Client: How does a nanobody grip a surface of strands where greasy side chains lie among glutamates and lysines? Covering the former risks stripping water from the latter. My target is a DUF2577 domain-containing protein from Fusobacterium.

Target: MKLKQLLMDEGKNIVSMIIESKEMTYSSSNISKIDLIPVGVGNYTLVLNEVVFDFTDEEVEKDGNLKNGVYYFDLGKAKIEVVLR

Starting nanobody: QVQLVESGGGSVQAGGSLRLSCAASGQTDSILVMGWFRQAPGKEREGVAALRIYLGSTYYADSVKGRFTVSLDNAKNTVYLQMNSLKPEDTALYYCAANSEHATKVLDVSSYDYWGQGTQVTVSA

Predicted structure:
Amino acid sequence: MKLKQLLMDEGKNIVSMIIESKEMTYSSSNISKIDLIPVGVGNYTLVLNEVVFDFTDEEVEKDGNLKNGVYYFDLGKAKIEVVLR
Amino acid sequence: QVQLVESGGGSVQAGGSLRLSCAASGQTDSILVMGWFRQAPGKEREGVAALRIYLGSTYYADSVKGRFTVSLDNAKNTVYLQMNSLKPEDTALYYCAANSEHATKVLDVSSYDYWGQGTQVTVSA
Repeated sequence: MKLKQLLMDEGKNIVSMIIESKEMTYSSSNISKIDLIPVGVGNYTLVLNEVVFDFTDEEVEKDGNLKNGVYYFDLGKAKIEVVLR
Repeated sequence: QVQLVESGGGSVQAGGSLRLSCAASGQTDSILVMGWFRQAPGKEREGVAALRIYLGSTYYADSVKGRFTVSLDNAKNTVYLQMNSLKPEDTALYYCAANSEHATKVLDVSSYDYWGQGTQVTVSA
């Protein structure tokens, strides 16, 4: 499943999420808001609770791995892990 | 629930090596992160190394970087701590820890709900 599809189609089923890069790590097990919004050509903004993250089309079109109800993605400069219920 | 059992502790001279193992059992599919902590007598428990199970990201305290390596056996619920170039100041009771929720600060004690009973490491001069 692509990251874009996971965030758009399964957003209400996401229990917890972590976004990890060299500059910062954000995680939450209490997700009140998750929206993936197209912004201009080739870019998306992820709104996760009160925090925003910028992604390119290439990044959100990456396929993830699935094991034990955990999706995980390596976008190059960032890694994302998503737990579904 | 998750149970953690450490092994591999012992006594070694400075400059030596040891490998610690932590076997997880129970509801292990829910584990997202595992870590190693240590506590010397009269000191607070401190984070040593950690690994995110699915992402593979590893974390180390500055005092052990380049000397210690945390790793996971993909086929089992076992995390290892390879400890090289050991120093007397590495002497401590070493604990394995695990958590089933995401945590940002994986070297903080507060990020972990499950703990082993510890294995003693003693490094003599």

Consultant: Any binding effect I describe, however believable, is computed rather than measured, as are the structures. Numbering runs sequentially along each chain, with no antibody scheme. Each trial modifies the template, meaning the best design so far.

Client: What does glycine in place of Leu55, in CDR2, do?

Consultant: It is predicted to be severely damaging. Leucine rests against the target's Lys79 and Glu81, and its backbone hydrogen-bonds to Lys79. With glycine, no reliable binding arrangement emerges, plausibly because the packing disappears and the loop loosens.

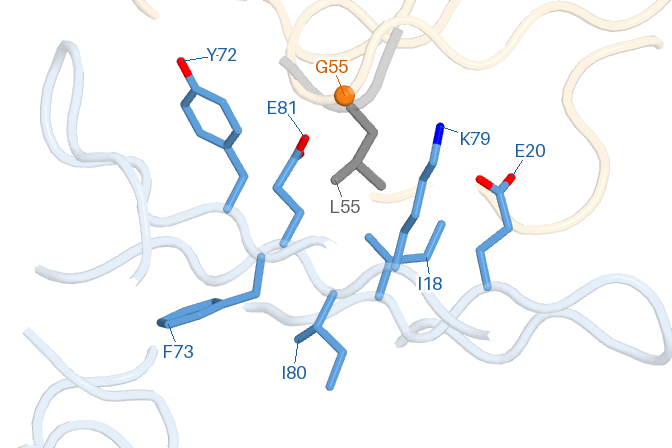
Glycine (new, orange) in place of Leu55 (old, gray), overlaid on the earlier pose, with target Lys79 and Glu81 (blue). In every panel, a dashed line is a polar contact in that particular model; a bond that most other predictions lack is treated as absent in the text.

Client: And glutamate in place of Arg52 with arginine in place of Tyr54, both in CDR2?

Consultant: This is expected to be a much weaker binder. Arg52 touches target Ile18 and forms a salt bridge with Glu20, while Tyr54 lies against target Lys67, Val70 and Tyr72 and hydrogen-bonds to Asn68. The variant cannot be placed confidently. Glutamate could repel Glu20, though either replacement may be responsible.

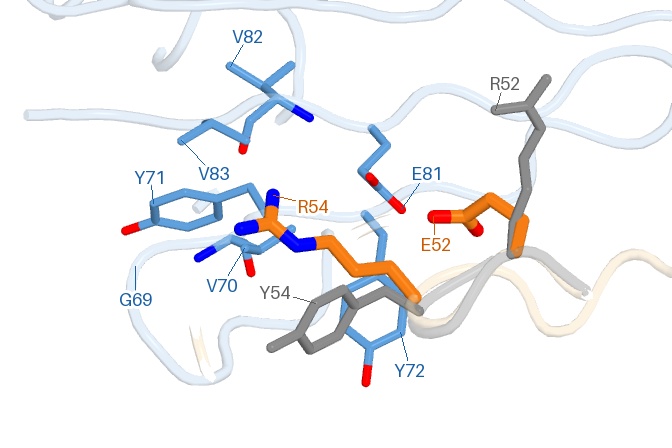
Arginine in place of Tyr54 and glutamate in place of Arg52, overlaid on the earlier pose, with target Val70, Tyr72 and Glu81.

Client: Suppose arginine in place of Tyr54 comes with glutamate in place of Asp29, in CDR1.

Consultant: That is predicted to diminish binding sharply. Both original residues hydrogen-bond to target Asn68, and the variant finds no convincing fit. Losing the tyrosine is the shared suspect, but neither trial isolates it.

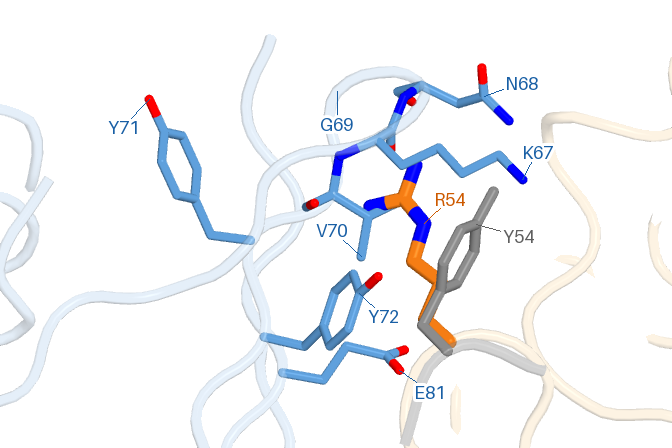
Arginine in place of Tyr54, overlaid on the earlier pose, with target Lys67, Asn68, Val70 and Tyr72.

Client: What about glutamate in place of Tyr54, alone?

Consultant: It is predicted to be highly deleterious, and the docking becomes uncertain. A short, charged side chain is probably a poor substitute for a ring covering target Val70 and Tyr72, even with Lys67 nearby.

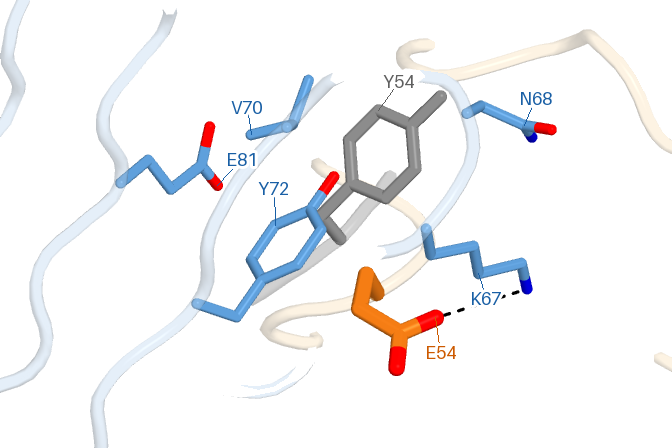
Glutamate in place of Tyr54, with target Lys67, Val70 and Tyr72.

Client: How about lysine in place of Tyr59, in CDR2, with methionine in place of His102, in CDR3?

Consultant: A far weaker binder is expected. Tyr59 hydrogen-bonds to target Glu20. His102 touches target Ile18 and hydrogen-bonds to Ser16, Glu81 and the Met17 backbone. Methionine could hardly reproduce those bonds, but with two replacements and no dependable structure, the cause stays open.

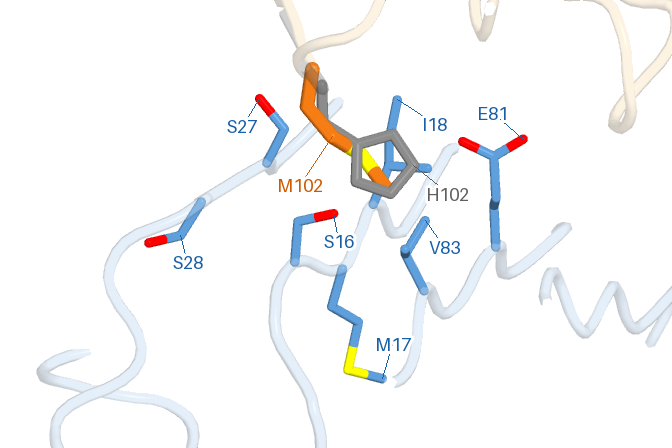
Methionine in place of His102, with target Ser16, Met17, Ile18 and Glu81.

Client: And asparagine in place of His102 with proline in place of Ala103?

Consultant: The pair is predicted to boost binding greatly, and this becomes the template. Asn102 gives up target Ser16 and Met17, keeps the Ile18 contact and a hydrogen bond to Glu81, and bonds to Ser27 through its own backbone. Ala103 only grazes target Ile18 and Ser27, and Pro103 has no consistent partner, so any contribution from it may lie in stiffening CDR3.

Elsewhere, binder Leu32 gains contact with target Glu81, and Leu55 with Ile18. Binder Tyr54 loses Glu81, while Thr104 loses target Thr25 and one bond to Ser27. The interface seems to resettle, and neither replacement can take sole credit.

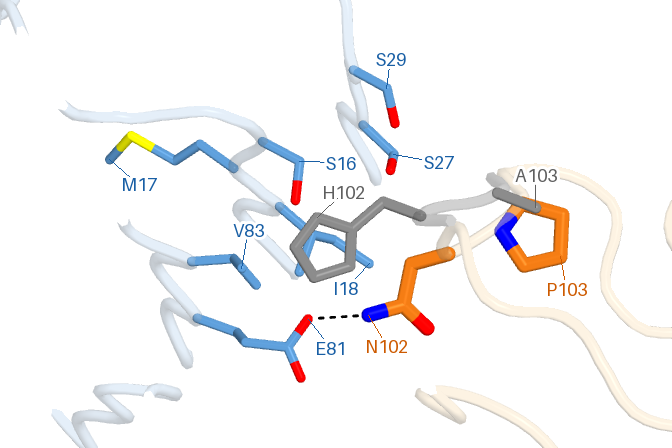
Asparagine in place of His102 and proline in place of Ala103, with target Ile18, Ser27 and Glu81.

Client: On that template, what does leucine in place of Tyr54 do?

Consultant: It is predicted to be very damaging. Tyrosine still covers target Lys67, Val70 and Tyr72 and bonds to Asn68, whereas leucine yields no trustworthy complex. Greasiness alone appears insufficient, so the ring, its hydroxyl or both probably matter.

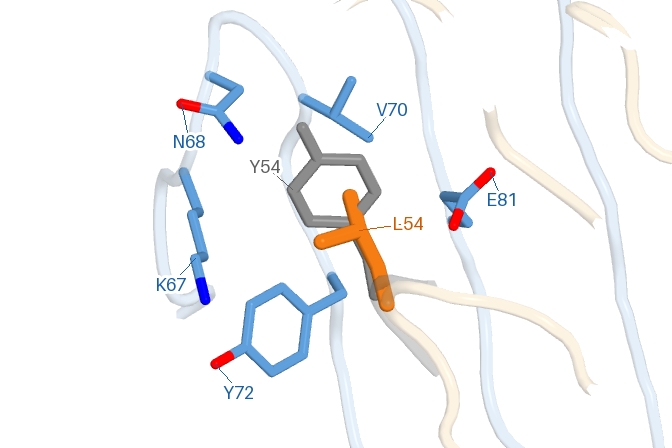
Leucine in place of Tyr54, with target Asn68, Val70 and Tyr72.

Client: Consider serine in place of Asp29, isoleucine in place of Leu55 and phenylalanine in place of Asn102.

Consultant: Together they are predicted to diminish binding greatly. Asp29 bonds to target Asn68, Leu55 fits against Ile18, Lys79 and Glu81, and Asn102 bonds to Glu81 and Ser27. The new contacts are unresolved. Isoleucine branches closer to the backbone and phenylalanine lacks a polar group, so either could upset the fit.

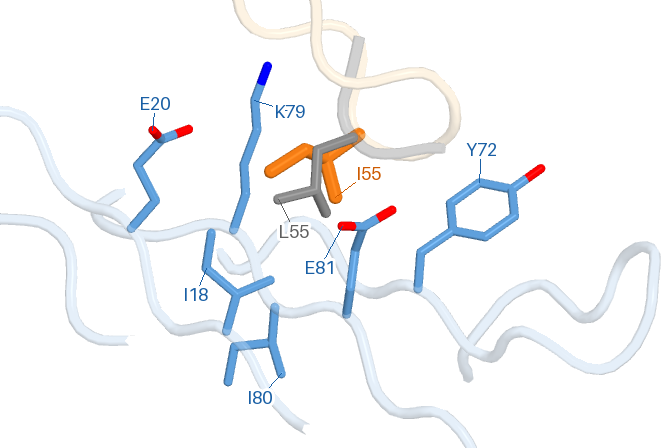
Isoleucine in place of Leu55, with target Ile18, Lys79 and Glu81.

Client: What of histidine in place of Leu55?

Consultant: That is expected to be a much weaker binder, with no settled position on the target. Leucine presumably suits target Ile18 and the hydrocarbon stems of Lys79 and Glu81. A polar ring may match them poorly, just as glycine would leave them uncovered.

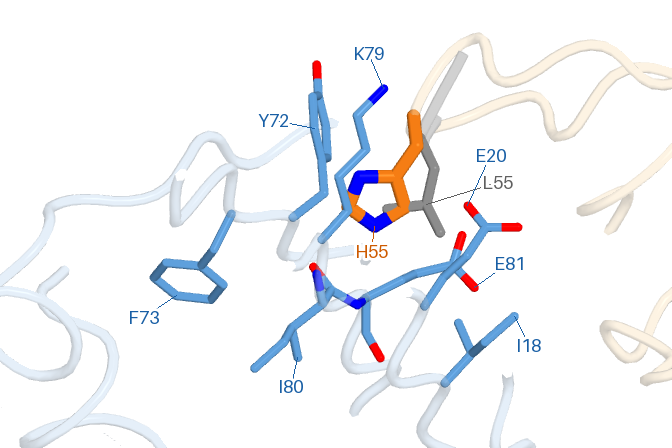
Histidine in place of Leu55, overlaid on the earlier pose, with target Ile18, Lys79 and Glu81.

Client: And arginine in place of Ser57, in CDR2?

Consultant: It is predicted to be strongly deleterious. Serine hydrogen-bonds to target Glu20. Arginine might seem a natural partner for that acid, yet no credible complex results. Its bulk, or repulsion from target Lys79, may outweigh the attraction.

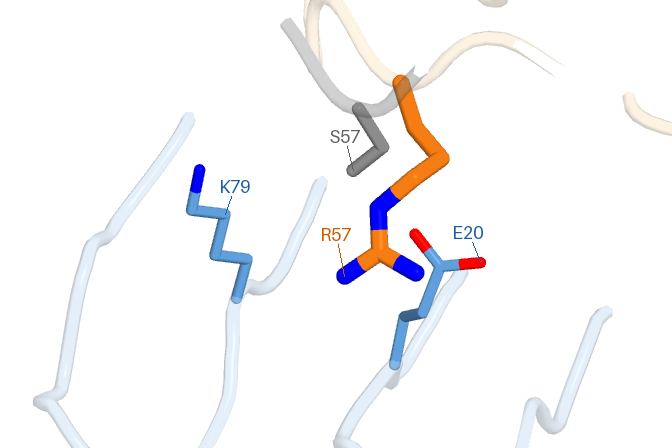
Arginine in place of Ser57, with target Glu20 and Lys79.

Client: What happens with glutamate in place of Arg52 and phenylalanine in place of both Leu55 and Asn102?

Consultant: The combination is predicted to be severely damaging. All three original residues touch target Ile18, and the variant's placement is unclear. It may crowd that patch while sacrificing the salt bridge to Glu20 and the hydrogen bond to Glu81.

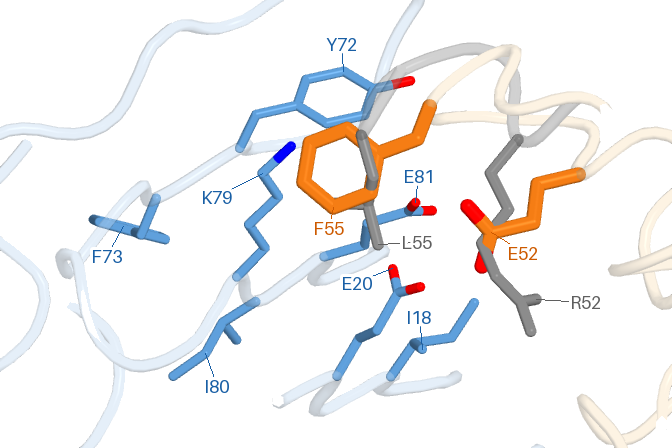
Phenylalanine in place of Leu55 and glutamate in place of Arg52, with target Ile18, Glu20 and Lys79.

Client: How does proline in place of Val106, in CDR3, fare?

Consultant: It is predicted to be advantageous and joins the template. Neither residue touches the target consistently, so contacts do not explain the gain. Proline restricts the backbone and might favor the loop's bound shape.

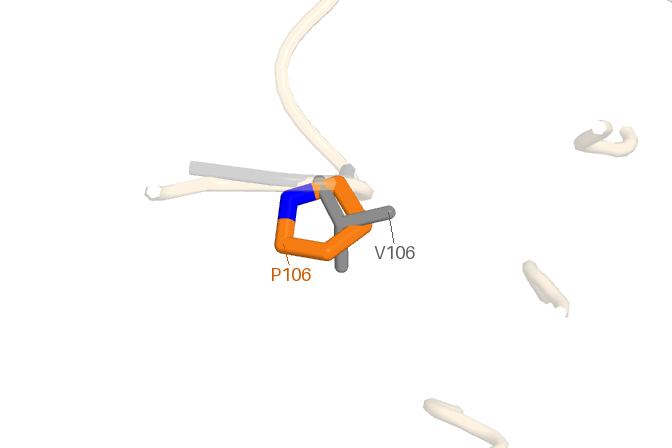
Proline in place of Val106, with no target residue close enough to draw.

Client: And valine in place of Glu101, in the same loop?

Consultant: This is predicted to be neutral, so the template keeps glutamate. Both side chains lean on target Ser29, suggesting that the charge is dispensable. Binder Leu55 loses its contact with target Ile18, without evident net cost.

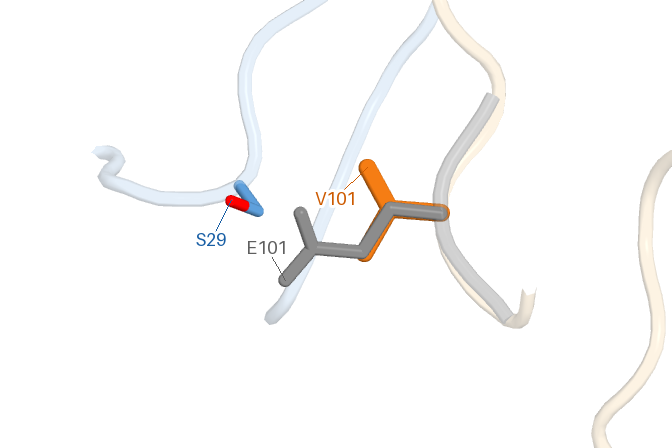
Valine in place of Glu101, with target Ser29.

Client: What about tyrosine in place of Glu101 with leucine in place of Thr104?

Consultant: They are predicted to diminish binding substantially. Tyrosine maintains the contact with target Ser29, and leucine settles against target Thr25, whereas threonine in this template only skims Thr25 and Ser27. These contacts leave the loss unexplained.

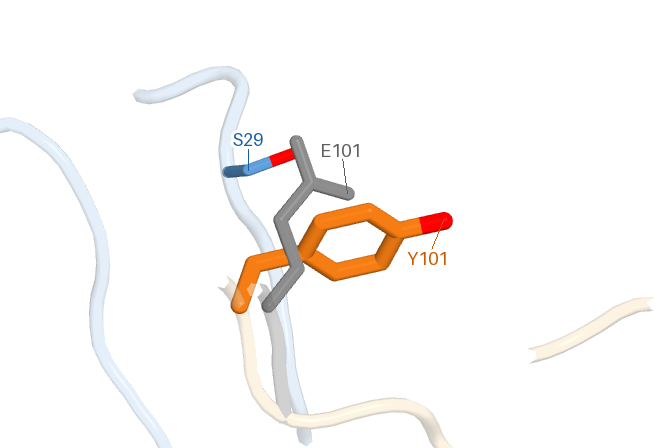
Tyrosine in place of Glu101, with target Ser29.

Client: And isoleucine in place of Thr104, alone?

Consultant: It is predicted to be tolerated, with no real gain, and the template stands. Both residues merely brush target Thr25 and Ser27. Their similar branching may make them interchangeable here.

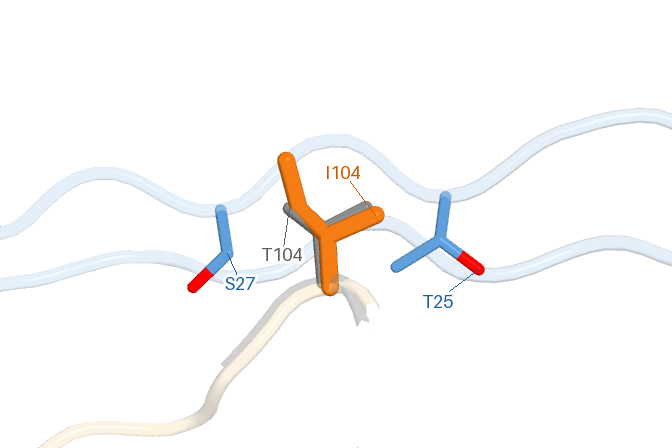
Isoleucine in place of Thr104, with target Thr25 and Ser27.

Client: Consider serine in place of Asp29, lysine in place of Tyr59 and valine in place of Glu101.

Consultant: This set is predicted to be beneficial, and all three enter the template. Binder Ser29 touches target Asn68, as aspartate does in the preceding template, and Val101 preserves the contact with the target's own Ser29. Lys59 forfeits tyrosine's hydrogen bond to target Glu20 and finds no steady partner. Meanwhile, binder Leu32 gains target Val70, and Thr104 bonds to the target's Ser27 backbone. Removing two acids and adding a base may suit this glutamate-bearing site, but the individual contributions are unknown.

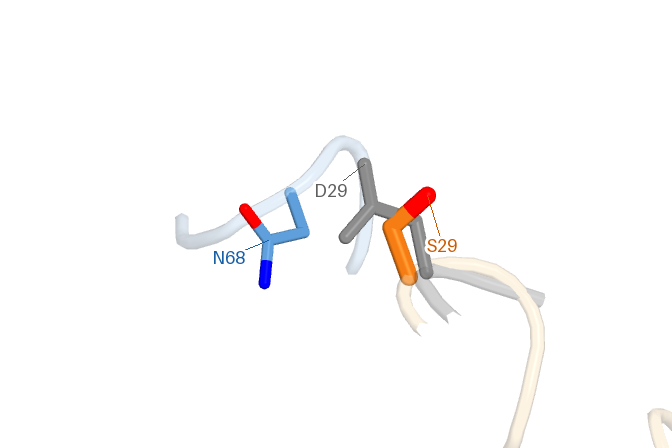
Serine in place of Asp29, with target Asn68.

Client: What of tryptophan in place of Leu32, in CDR1, with arginine in place of Tyr54 and phenylalanine in place of Leu55?

Consultant: A far weaker binder is expected. Leu32 meets target Val70 and Glu81, Tyr54 covers the patch around Tyr72, and Leu55 spans Ile18, Lys79 and Glu81. No clear binding mode survives, perhaps because larger rings and a new charge disrupt these adjoining contacts.

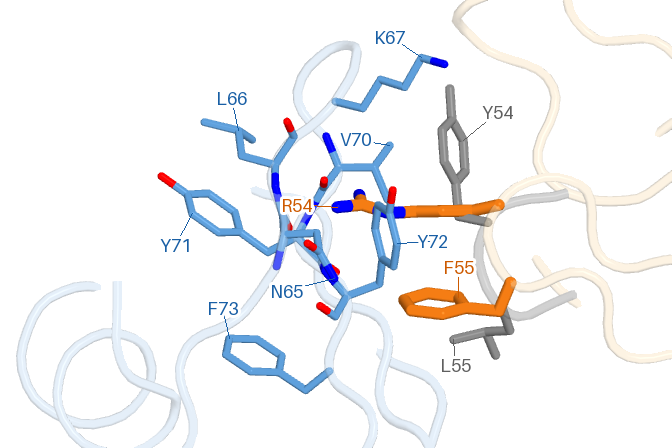
Phenylalanine in place of Leu55 and arginine in place of Tyr54, overlaid on the earlier pose, with target Lys67, Val70 and Tyr72.

Client: And glycine in place of the binder's Ser29, lysine in place of Arg52 and isoleucine in place of Tyr54?

Consultant: That is predicted to be highly deleterious. In the template, Ser29 and Tyr54 both meet target Asn68, and Arg52 pairs with Glu20. The variant's contacts cannot be assigned reliably. Lysine keeps the charge but changes the geometry, and glycine adds flexibility, although losing tyrosine could be enough by itself.

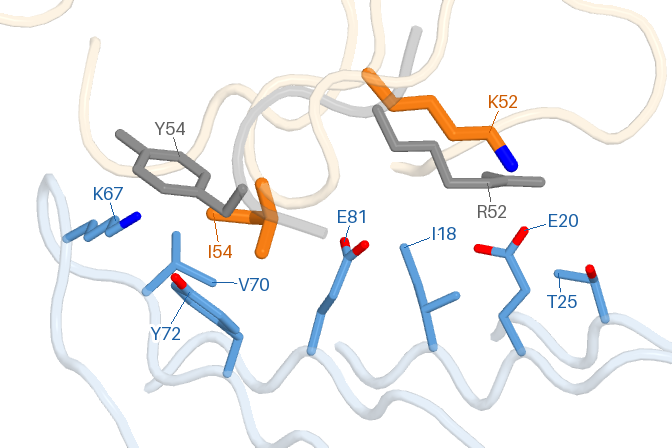
Isoleucine in place of Tyr54 and lysine in place of Arg52, with target Glu20, Val70 and Tyr72.

Client: Which design comes out best?

Consultant: The one carrying Ser29, Lys59, Val101, Asn102, Pro103 and Pro106. It is expected to be a much stronger binder than the starting nanobody, and its interface is modelled with confidence.

Its sequence: QVQLVESGGGSVQAGGSLRLSCAASGQTSSILVMGWFRQAPGKEREGVAALRIYLGSTKYADSVKGRFTVSLDNAKNTVYLQMNSLKPEDTALYYCAANSVNPTKPLDVSSYDYWGQGTQVTVSA

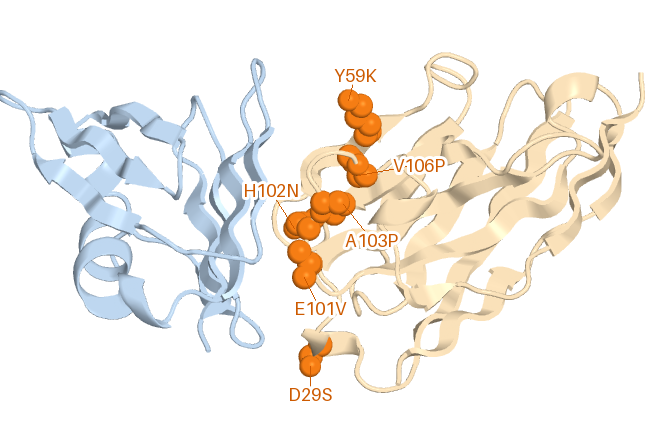
The whole final complex, with the target pale blue, the binder pale orange and side chains differing from the start as orange spheres.

Client: So what does this target want from a binder?

Consultant: The predictions favor a CDR2 that covers nonpolar surface while pairing with the polar groups beside it. That means tyrosine at 54 for target Val70, Tyr72 and Asn68, and leucine at 55 for Ile18, Lys79 and Glu81. Target Glu20 is served by a small serine at 57 and by arginine at 52, though that arginine is never replaced alone. In CDR1, Leu32 extends the packing across target Val70 and Glu81.

In CDR3, they favor polar asparagine at 102 together with proline at 103, plus proline at 106. Binder positions 29, 59 and 101 benefit as a group from serine, lysine and valine, and 104 accepts threonine or isoleucine. They disfavor replacing Tyr54 or Leu55 and putting arginine at 57. With less certainty, since the evidence comes from combinations, they also argue against an acid at 52, large nonpolar residues at 102, and tyrosine at 101 paired with leucine at 104.